Researcher: The target is a polymer-forming cytoskeletal protein from Sphingomonadaceae: MKLAGTYDCSLQTPLGVKTGSLVVNPSADGESFTGTLSNEMMGTVEIAHGTIDGDMLICSLDVTQPMRMTVTCEVIVDGDMLSGFVKAGMFGEMPLTGRRVS

The starting antibody Fv, numbered sequentially along each chain, is: VH: QVQLVQSGAEVKKPGASVKVSCKASGYIFTDHSINWMRQAPGQGLEWMGWIFPNPPTTKYADKFQGRVTFTLDTSISTAYMELSRLRSDDTAVYYCARFDFVGDDPGDYWGQGTLVTVSS VL: DVVMTQSPLSLPVTLGQPASISCRSSQSFKGEEILLFLHWYLQKPGQSPQLLIYKLSERFSGVPDRFSGSGSGTDFTLKISRVEAEDVGVYYCMQDIMRRPTFGQGTKLEIK

The predicted pose of the binder on its target:
């Protein structure tokens, strides 16, 4: 099935729940994806190189605020539901959930 | 400095349960999962599952689903693994560990291991 | 679950000689981001496992540069360019894709 779509997501952080929008655009061969991650504070961040493995979406983002670090995201999509973890180095592991809205 | 310190060795009879503790220090306990592994004598490492504190969430390896329960006491930064209906082939050293492979310098921390012997 | 299969299971090596350990996965590691989930451990006699190589090829802090990791697809290799006495122990490959780690069976390295 398609992993394509827009997902309304919630991230459980030490500073509370943060919400955002994830757009997933799979490649023609279904082995990679591009997309965006958006929320009110950060605006839109591009996902230039994501990996698809079955129902799994895996990507890394390099962020520069508050410091330069790599953030990784590993999620699985089951129907319209997305779940997984975001890992941000010294900030630990943050559960991620989402729901397809388109 | 991150440390994981486990409870001492246990001897059990078949059919009993065992509860192993893993006390964490040196980091914010609620920011990381604790993984549980075991290693039977002369055998390799086997992942049993993990528990994440906030919100409390567990994942169990299929082999152990229904027999293992992970719990936490966040007030003392301690994770617990309870394995029920013990069999002789559950004799193993049980480890807790925190895995963190993100970034340039990963956090990889293991407890010292807890020998559980199941014998009739 | 992803099954990791190591060979050889027993590896006697002459001190100072190279050693090579293979690990094969039951599922193909597609793309560069997936390779970030392949790791190697050394368990010395009587000790807990310790991380040796993470993210396919990165040496953990304090690991000598005679250790290297590589691979792609389903085939992964740990190499030791010159085996030292302190290298004795059991080596495990491990993957942790989607936070479901699995280990290879282990390769016991001994000095001959």
């Amino acid at each position: 099935m398609k992993l394509a779509g827009t997902y309304d997501c919630s991230l459980q952080t030490p500073l509370g729940v943060k919400t955002g929008s994830l757009v997933v655009n799979p490649s023609a061969d279904g082995e990679s994806f591009t997309g965006t991650l958006s929320n009110e504070m950060m605006g839109t961040v591009e996902i230039a190189h994501g990996t698809i493995d079955g129902d799994m979406l895996i990507c890394s983002l390099d962020v520069t605020q508050p410091m330069r670090m790599t953030v990784t995201c590993e999620v699985i999509v089951d129907g319209d539901m997305l779940s997984g973890f975001v890992k941000a180095g010294m900030f630990g592991e943050m559960p991620l959930t989402g729901r397809r809205v388109s | 400095q991150v440390q994981l310190v486990q409870s001492g060795a246990e001897v059990k009879k078949p059919g009993a349960s065992v509860k192993v503790s893993c006390k964490a220090s040196g980091y914010i306990f609620t920011d990381h999962s604790i993984n549980w592994m075991r290693q039977a004598p002369g055998q390799g490492l086997e992942w049993m599952g993990w528990i994440f504190p906030n919100p409390p969430t567990t994942k169990y390896a299929d082999k152990f689903q229904g027999r293992v329960t992970f719990t936490l006491d966040t007030s003392i930064s301690t994770a617990y693994m309870e394995l029920s209906r013990l069999r002789s082939d559950d004799t193993a050293v049980y480890y807790c560990a925190r895995f963190d492979f993100v970034g340039d310098d990963p956090g990889d921390y293991w407890g010292q291991g807890t020998l559980v012997t199941v014998s009739s | 679950d992803v099954v990791m299969t190591q060979s050889p299971l027993s590896l006697p090596v002459t001190l100072g000689q190279p050693a090579s350990i293979s690990c094969r996965s039951s599922q193909s590691f597609k793309g560069e981001e997936i390779l970030l989930f392949l790791h190697w451990y050394l368990q010395k006699p009587g000790q807990s496992p310790q991380l040796l190589i993470y993210k396919l090829s990165e040496r953990f802090s304090g690991v000598p540069d005679r250790f290297s990791g590589s691979g792609s697809g389903t085939d992964f290799t740990l190499k030791i360019s010159r085996v030292e006495a302190e290298d004795v122990g059991v080596y495990y490959c491990m993957q942790d894709i989607m936070r479901r780690p699995t280990f290879g069976q282990g390769t016991k390295l001994e000095i001959k």

Modeller: All structures and binding outcomes here are computed predictions, not measurements.

Researcher: How does heavy-chain F52R change affinity for the target?

Modeller: It is predicted to lower it sharply. Heavy-chain Phe52, in CDR-H2, rests against the target's Phe85, Glu93 and Pro95, and with arginine no reliable binding pose emerges. A flexible, charged side chain probably replaces a flat ring poorly on this largely nonpolar patch.

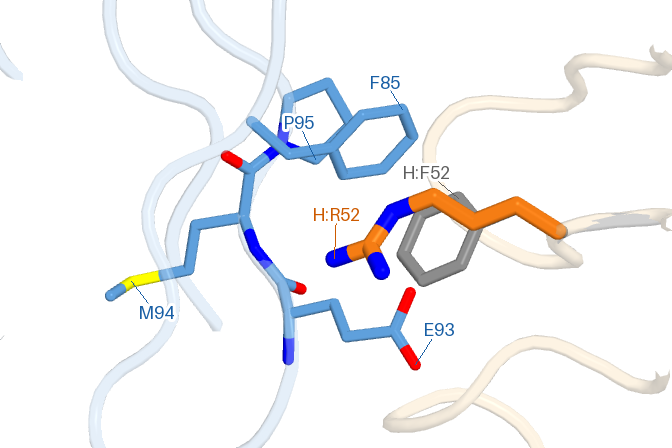
Heavy-chain F52R overlaid on the reference pose, with the old side chain gray, the new one orange, and target Phe85, Glu93 and Pro95 blue. Only one of the repeated predictions is pictured each time, with dashes for its possible hydrogen bonds; the text goes by what most predictions agree on, which may be fewer bonds.

Researcher: Would heavy-chain F52T with light-chain M98V and R99S be considered affinity-maturing?

Modeller: No, predicted affinity erodes severely. Besides the Phe52 ring, this mutant changes two CDR-L3 contacts: Met98 lies against target Met56, Glu74, Val75 and Ile76, while Arg99 touches target Phe85 and forms a salt bridge with Glu93. Shorter side chains may not reach those partners, but the pose is uncertain and the effects are inseparable.

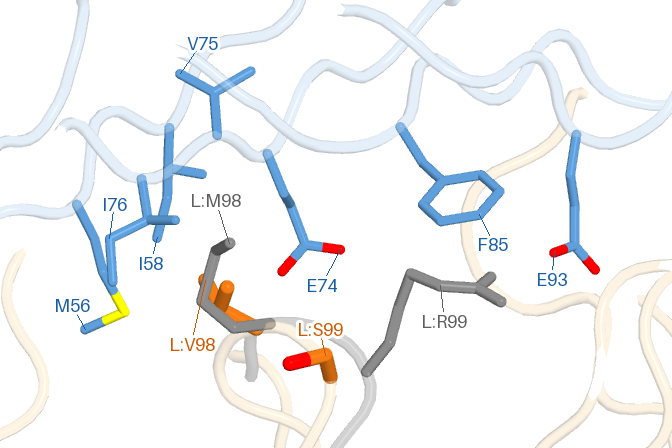
Light-chain M98V and R99S overlaid on the reference pose, near target Met56, Glu74, Phe85 and Glu93.

Researcher: Should heavy-chain P55G with light-chain F37W and D96N be avoided?

Modeller: Yes, modelled binding drops steeply. In the reference, light-chain Phe37 in CDR-L1 sits against target Ile58 and Glu74, while light-chain Asp96 grazes that glutamate and heavy-chain Pro55 grazes target Gln12. The mutant cannot be placed confidently. Tryptophan might crowd the site, or glycine loosen CDR-H2.

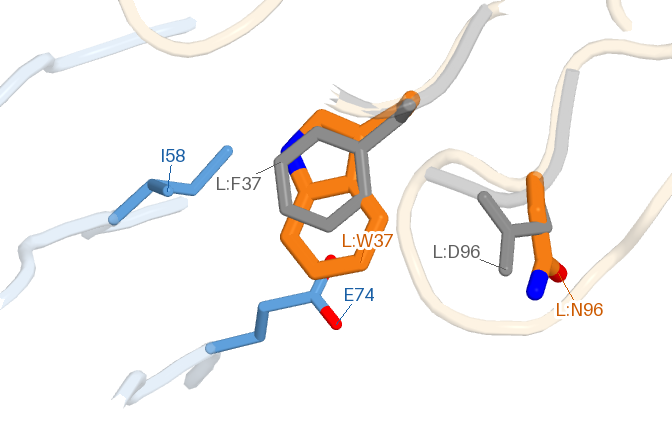
Light-chain F37W and D96N overlaid on the reference pose, near target Ile58 and Glu74.

Researcher: How does heavy-chain F99S compare with the reference in affinity?

Modeller: It is predicted to fall far short. This CDR-H3 phenylalanine only brushes target Glu93, so direct contacts don't explain why serine leaves no dependable pose. The ring may support the loop's shape.

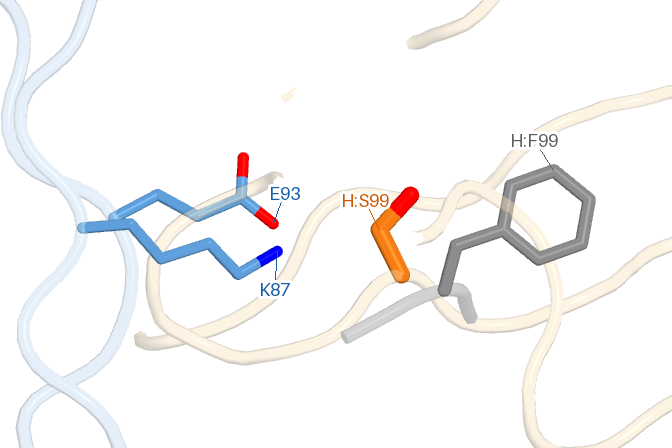
Heavy-chain F99S overlaid on the reference pose, near target Lys87 and Glu93.

Researcher: Would you keep heavy-chain D100E or drop it?

Modeller: Drop it; computed binding suffers badly. Asp100 in CDR-H3 hardly meets target Gly89, yet glutamate leaves the complex unresolved. The charge is unchanged, so perhaps the loop cannot accommodate the extra methylene.

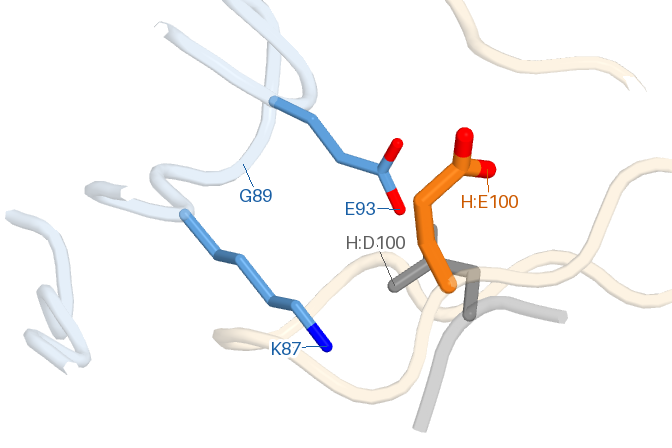
Heavy-chain D100E beside target Lys87, Gly89 and Glu93.

Researcher: Does light-chain E33L tend to improve or spoil binding?

Modeller: It is predicted to improve it, and this mutant becomes the reference. Glu33 in CDR-L1 hydrogen-bonds to target Thr51 and touches Ile58. Leucine gives up that bond but nestles against target Thr51, Ile58 and Cys59, and light-chain Ile97 gains contact with Ile58 too. Broader nonpolar contact with these strands plausibly outweighs the lost bond.

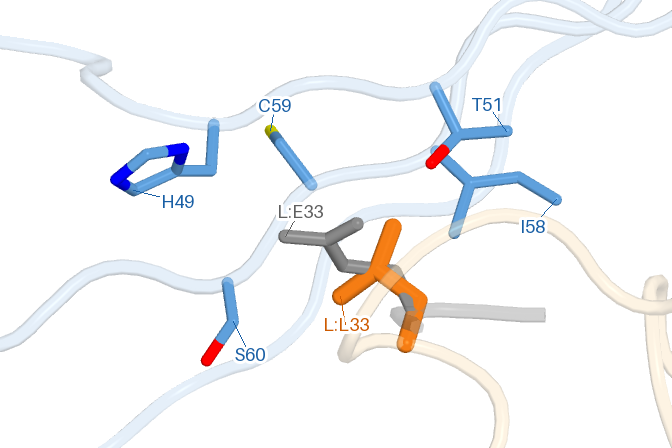
Light-chain E33L beside target Thr51, Ile58 and Cys59.

Researcher: How does heavy-chain F52Y with light-chain I97L and R99H change affinity?

Modeller: It is expected to lower it greatly. No trustworthy pose remains to show which mutation matters. Tyrosine adds a hydroxyl near target Phe85 and Pro95, leucine reshapes the contact with target Ile58, and the shorter, mostly neutral histidine is unlikely to keep the salt bridge to target Glu93.

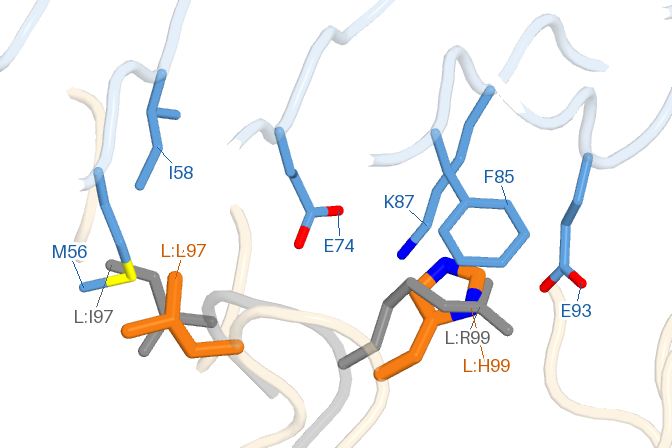
Light-chain R99H and I97L beside target Ile58, Phe85, Lys87 and Glu93.

Researcher: Would heavy-chain V102T with D105I count as affinity-maturing?

Modeller: No, the pair strongly erodes predicted affinity. In CDR-H3, Val102 leans on target Thr72 and Lys87, while Asp105 has no lasting target contact. Threonine puts a hydroxyl into a packed spot and isoleucine could disturb the loop; either might account for the mutant's uncertain placement.

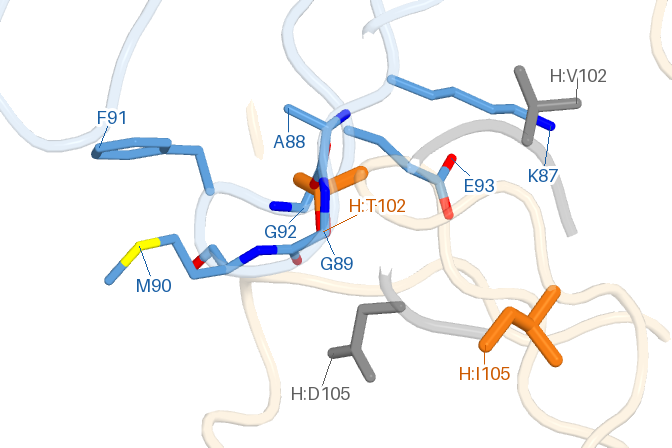
Heavy-chain V102T and D105I overlaid on the reference pose, along target Lys87 to Glu93.

Researcher: Should heavy-chain H32F and N54D with light-chain L33E be avoided?

Modeller: No, together they boost predicted binding, giving a new reference. Heavy-chain Phe32 in CDR-H1 settles onto target Gly92 and Glu93, which histidine only skims. Heavy-chain Asp54 makes a backbone hydrogen bond with target Gln12, where asparagine has only faint contact.

Light-chain Glu33 returns, lying against target Gly50 and Thr51 and hydrogen-bonding to the threonine's side chain and backbone, while light-chain Ile97 loses its packing against target Ile58. Since leucine does better than glutamate as a single mutation, the heavy-chain changes may supply the gain, but neither is tested alone.

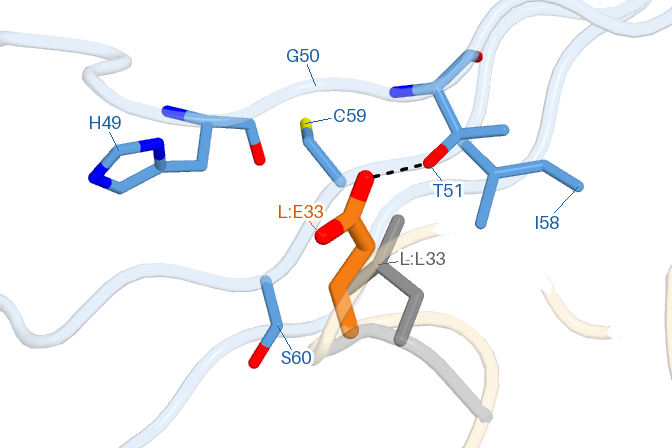
Light-chain L33E beside target Gly50, Thr51, Ile58 and Cys59.

Researcher: How does heavy-chain F52T alone compare with the reference?

Modeller: Its modelled affinity falls far short. The ring covering target Phe85, Glu93 and Pro95 is gone, and no convincing pose remains. Threonine is probably too small to span that surface.

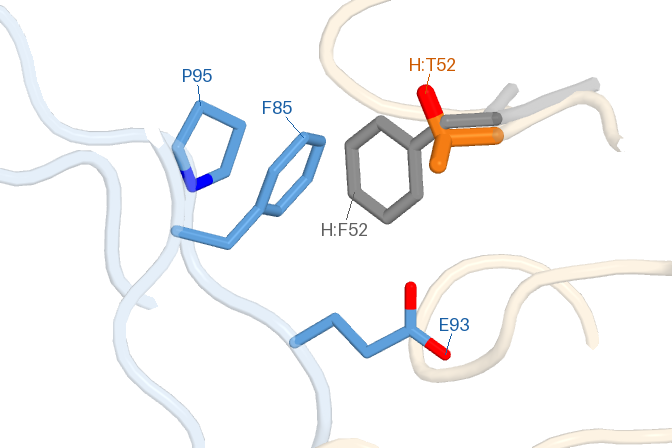
Heavy-chain F52T overlaid on the reference pose, near target Phe85, Glu93 and Pro95.

Researcher: Would you keep light-chain I97H or drop it?

Modeller: Drop it; predicted binding suffers heavily. Ile97 in CDR-L3 now only grazes target Ile58 and Glu74, too little to explain why histidine has no settled pose. A polar ring may fit poorly among the antibody's own loops.

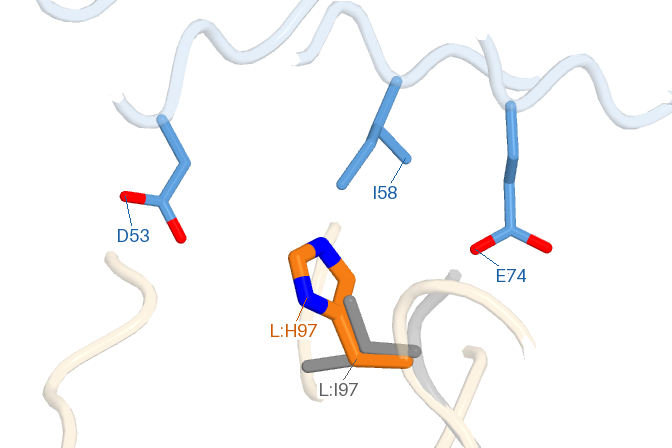
Light-chain I97H overlaid on the reference pose, near target Asp53, Ile58 and Glu74.

Researcher: Does light-chain K30R tend to improve or spoil binding?

Modeller: It is predicted to spoil it badly. Lys30 in CDR-L1 makes a backbone hydrogen bond to target Thr51. Arginine could in principle keep both that bond and the charge, so the contacts don't explain the loss of a reliable pose.

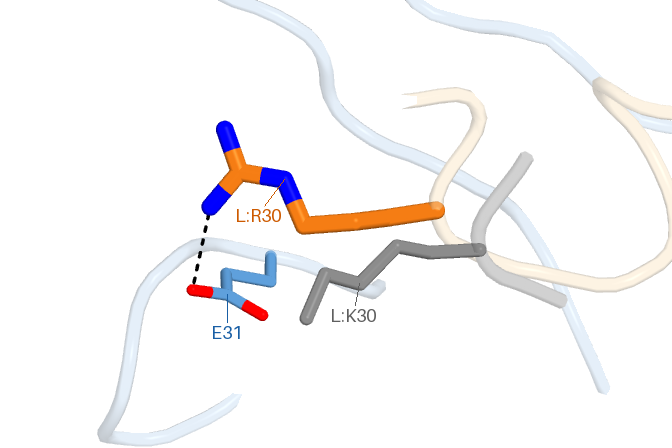
Light-chain K30R beside target Glu31.

Researcher: How does heavy-chain F52N with light-chain I34L and R99G change affinity?

Modeller: Computed affinity falls steeply. Asparagine removes the heavy-chain ring, glycine removes the side chain reaching target Phe85, Lys87 and Glu93, and leucine alters a CDR-L1 contact with target Thr51 and Ile58. The first two are chemically more drastic, but there is no clear pose and no mutation is isolated.

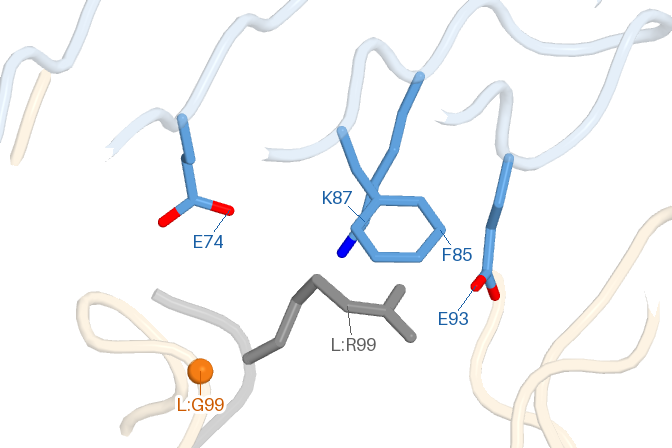
Light-chain R99G overlaid on the reference pose, near target Phe85, Lys87 and Glu93.

Researcher: Would heavy-chain T57E with light-chain I34L be considered affinity-maturing?

Modeller: Yes, predicted affinity matures, and both mutations join the reference. Heavy-chain Thr57 in CDR-H2 has no consistent target contact, whereas the longer glutamate reaches target Phe85, perhaps with its methylenes. Light-chain Leu34 keeps isoleucine's contacts with target Thr51 and Ile58, and light-chain Glu33 gains a hydrogen bond to target His49. Either mutation could contribute.

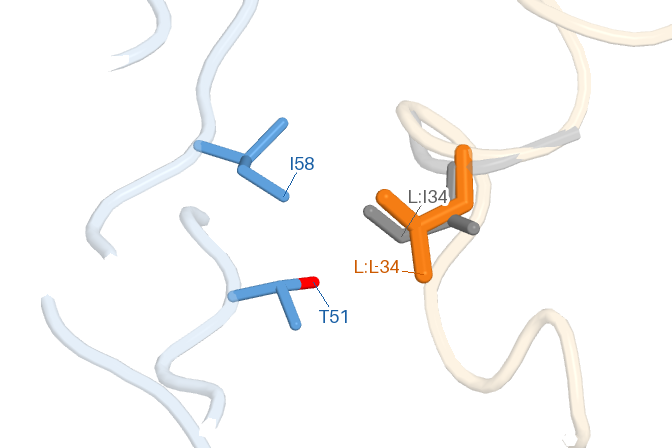
Light-chain I34L beside target Thr51 and Ile58.

Researcher: Should heavy-chain D31F with F52N be avoided?

Modeller: Yes, expected binding drops sharply. Heavy-chain Asp31 bonds to target Glu93 backbone to backbone, which phenylalanine could also do. The mutant's pose is unresolved, but losing the Phe52 ring is the likelier cause, given the single mutants there.

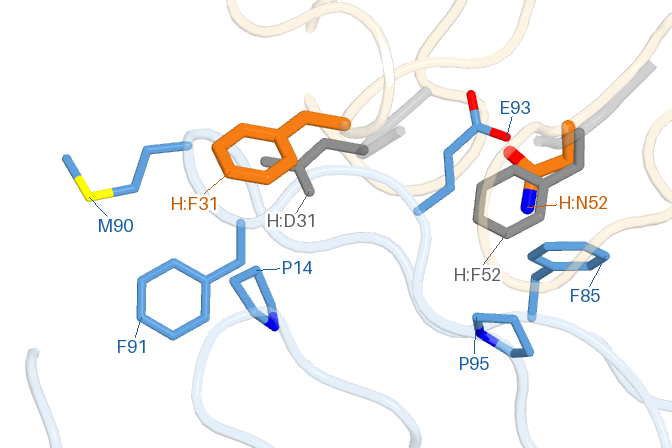
Heavy-chain D31F and F52N overlaid on the reference pose, near target Phe85, Phe91, Glu93 and Pro95.

Researcher: Which design is best overall?

Modeller: The one carrying heavy-chain H32F, N54D and T57E and light-chain I34L, with light-chain Glu33 restored. It is predicted to bind far better than the start, with moderate confidence in its interface: VH: QVQLVQSGAEVKKPGASVKVSCKASGYIFTDFSINWMRQAPGQGLEWMGWIFPDPPETKYADKFQGRVTFTLDTSISTAYMELSRLRSDDTAVYYCARFDFVGDDPGDYWGQGTLVTVSS VL: DVVMTQSPLSLPVTLGQPASISCRSSQSFKGEELLLFLHWYLQKPGQSPQLLIYKLSERFSGVPDRFSGSGSGTDFTLKISRVEAEDVGVYYCMQDIMRRPTFGQGTKLEIK

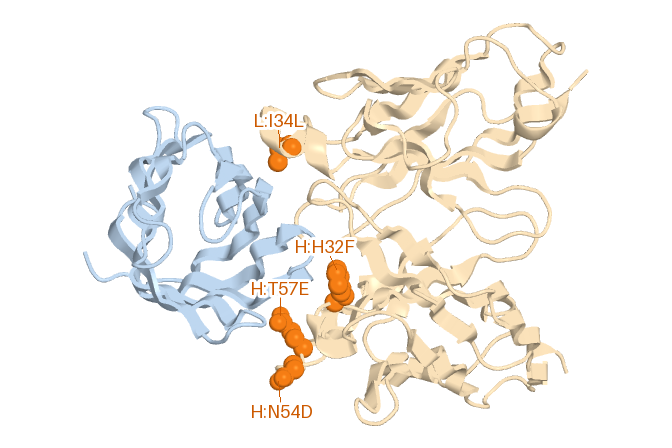
The final complex, with the target pale blue, the binder pale orange and side chains differing from the start as orange spheres.

Researcher: What does this target want from a binder?

Modeller: The predictions favor covering two patches. Around target Phe85 and Glu93, they favor phenylalanine at heavy-chain position 52, supported by aromatic Trp50 and hydrogen bonds from Ser33 and the Asp31 backbone. Heavy-chain Phe32, Asp54 and Glu57 are favored in combinations, and nonpolar Val102 covers target Thr72 and Lys87. Light-chain Arg99 supplies a salt bridge, though it is never changed alone.

Around target Thr51, Ile58 and Glu74, they favor nonpolar light-chain Leu34, Phe37 and Met98. Light-chain position 33 accepts leucine for packing or glutamate for hydrogen bonding, and Lys30 pairs with target Glu31 in the final design.

They argue against replacing heavy-chain Phe52, and against assuming that lightly contacting residues, such as heavy-chain Phe99 and light-chain Ile97, are free to vary. Even charge-preserving mutations, heavy-chain D100E and light-chain K30R, carry large predicted costs.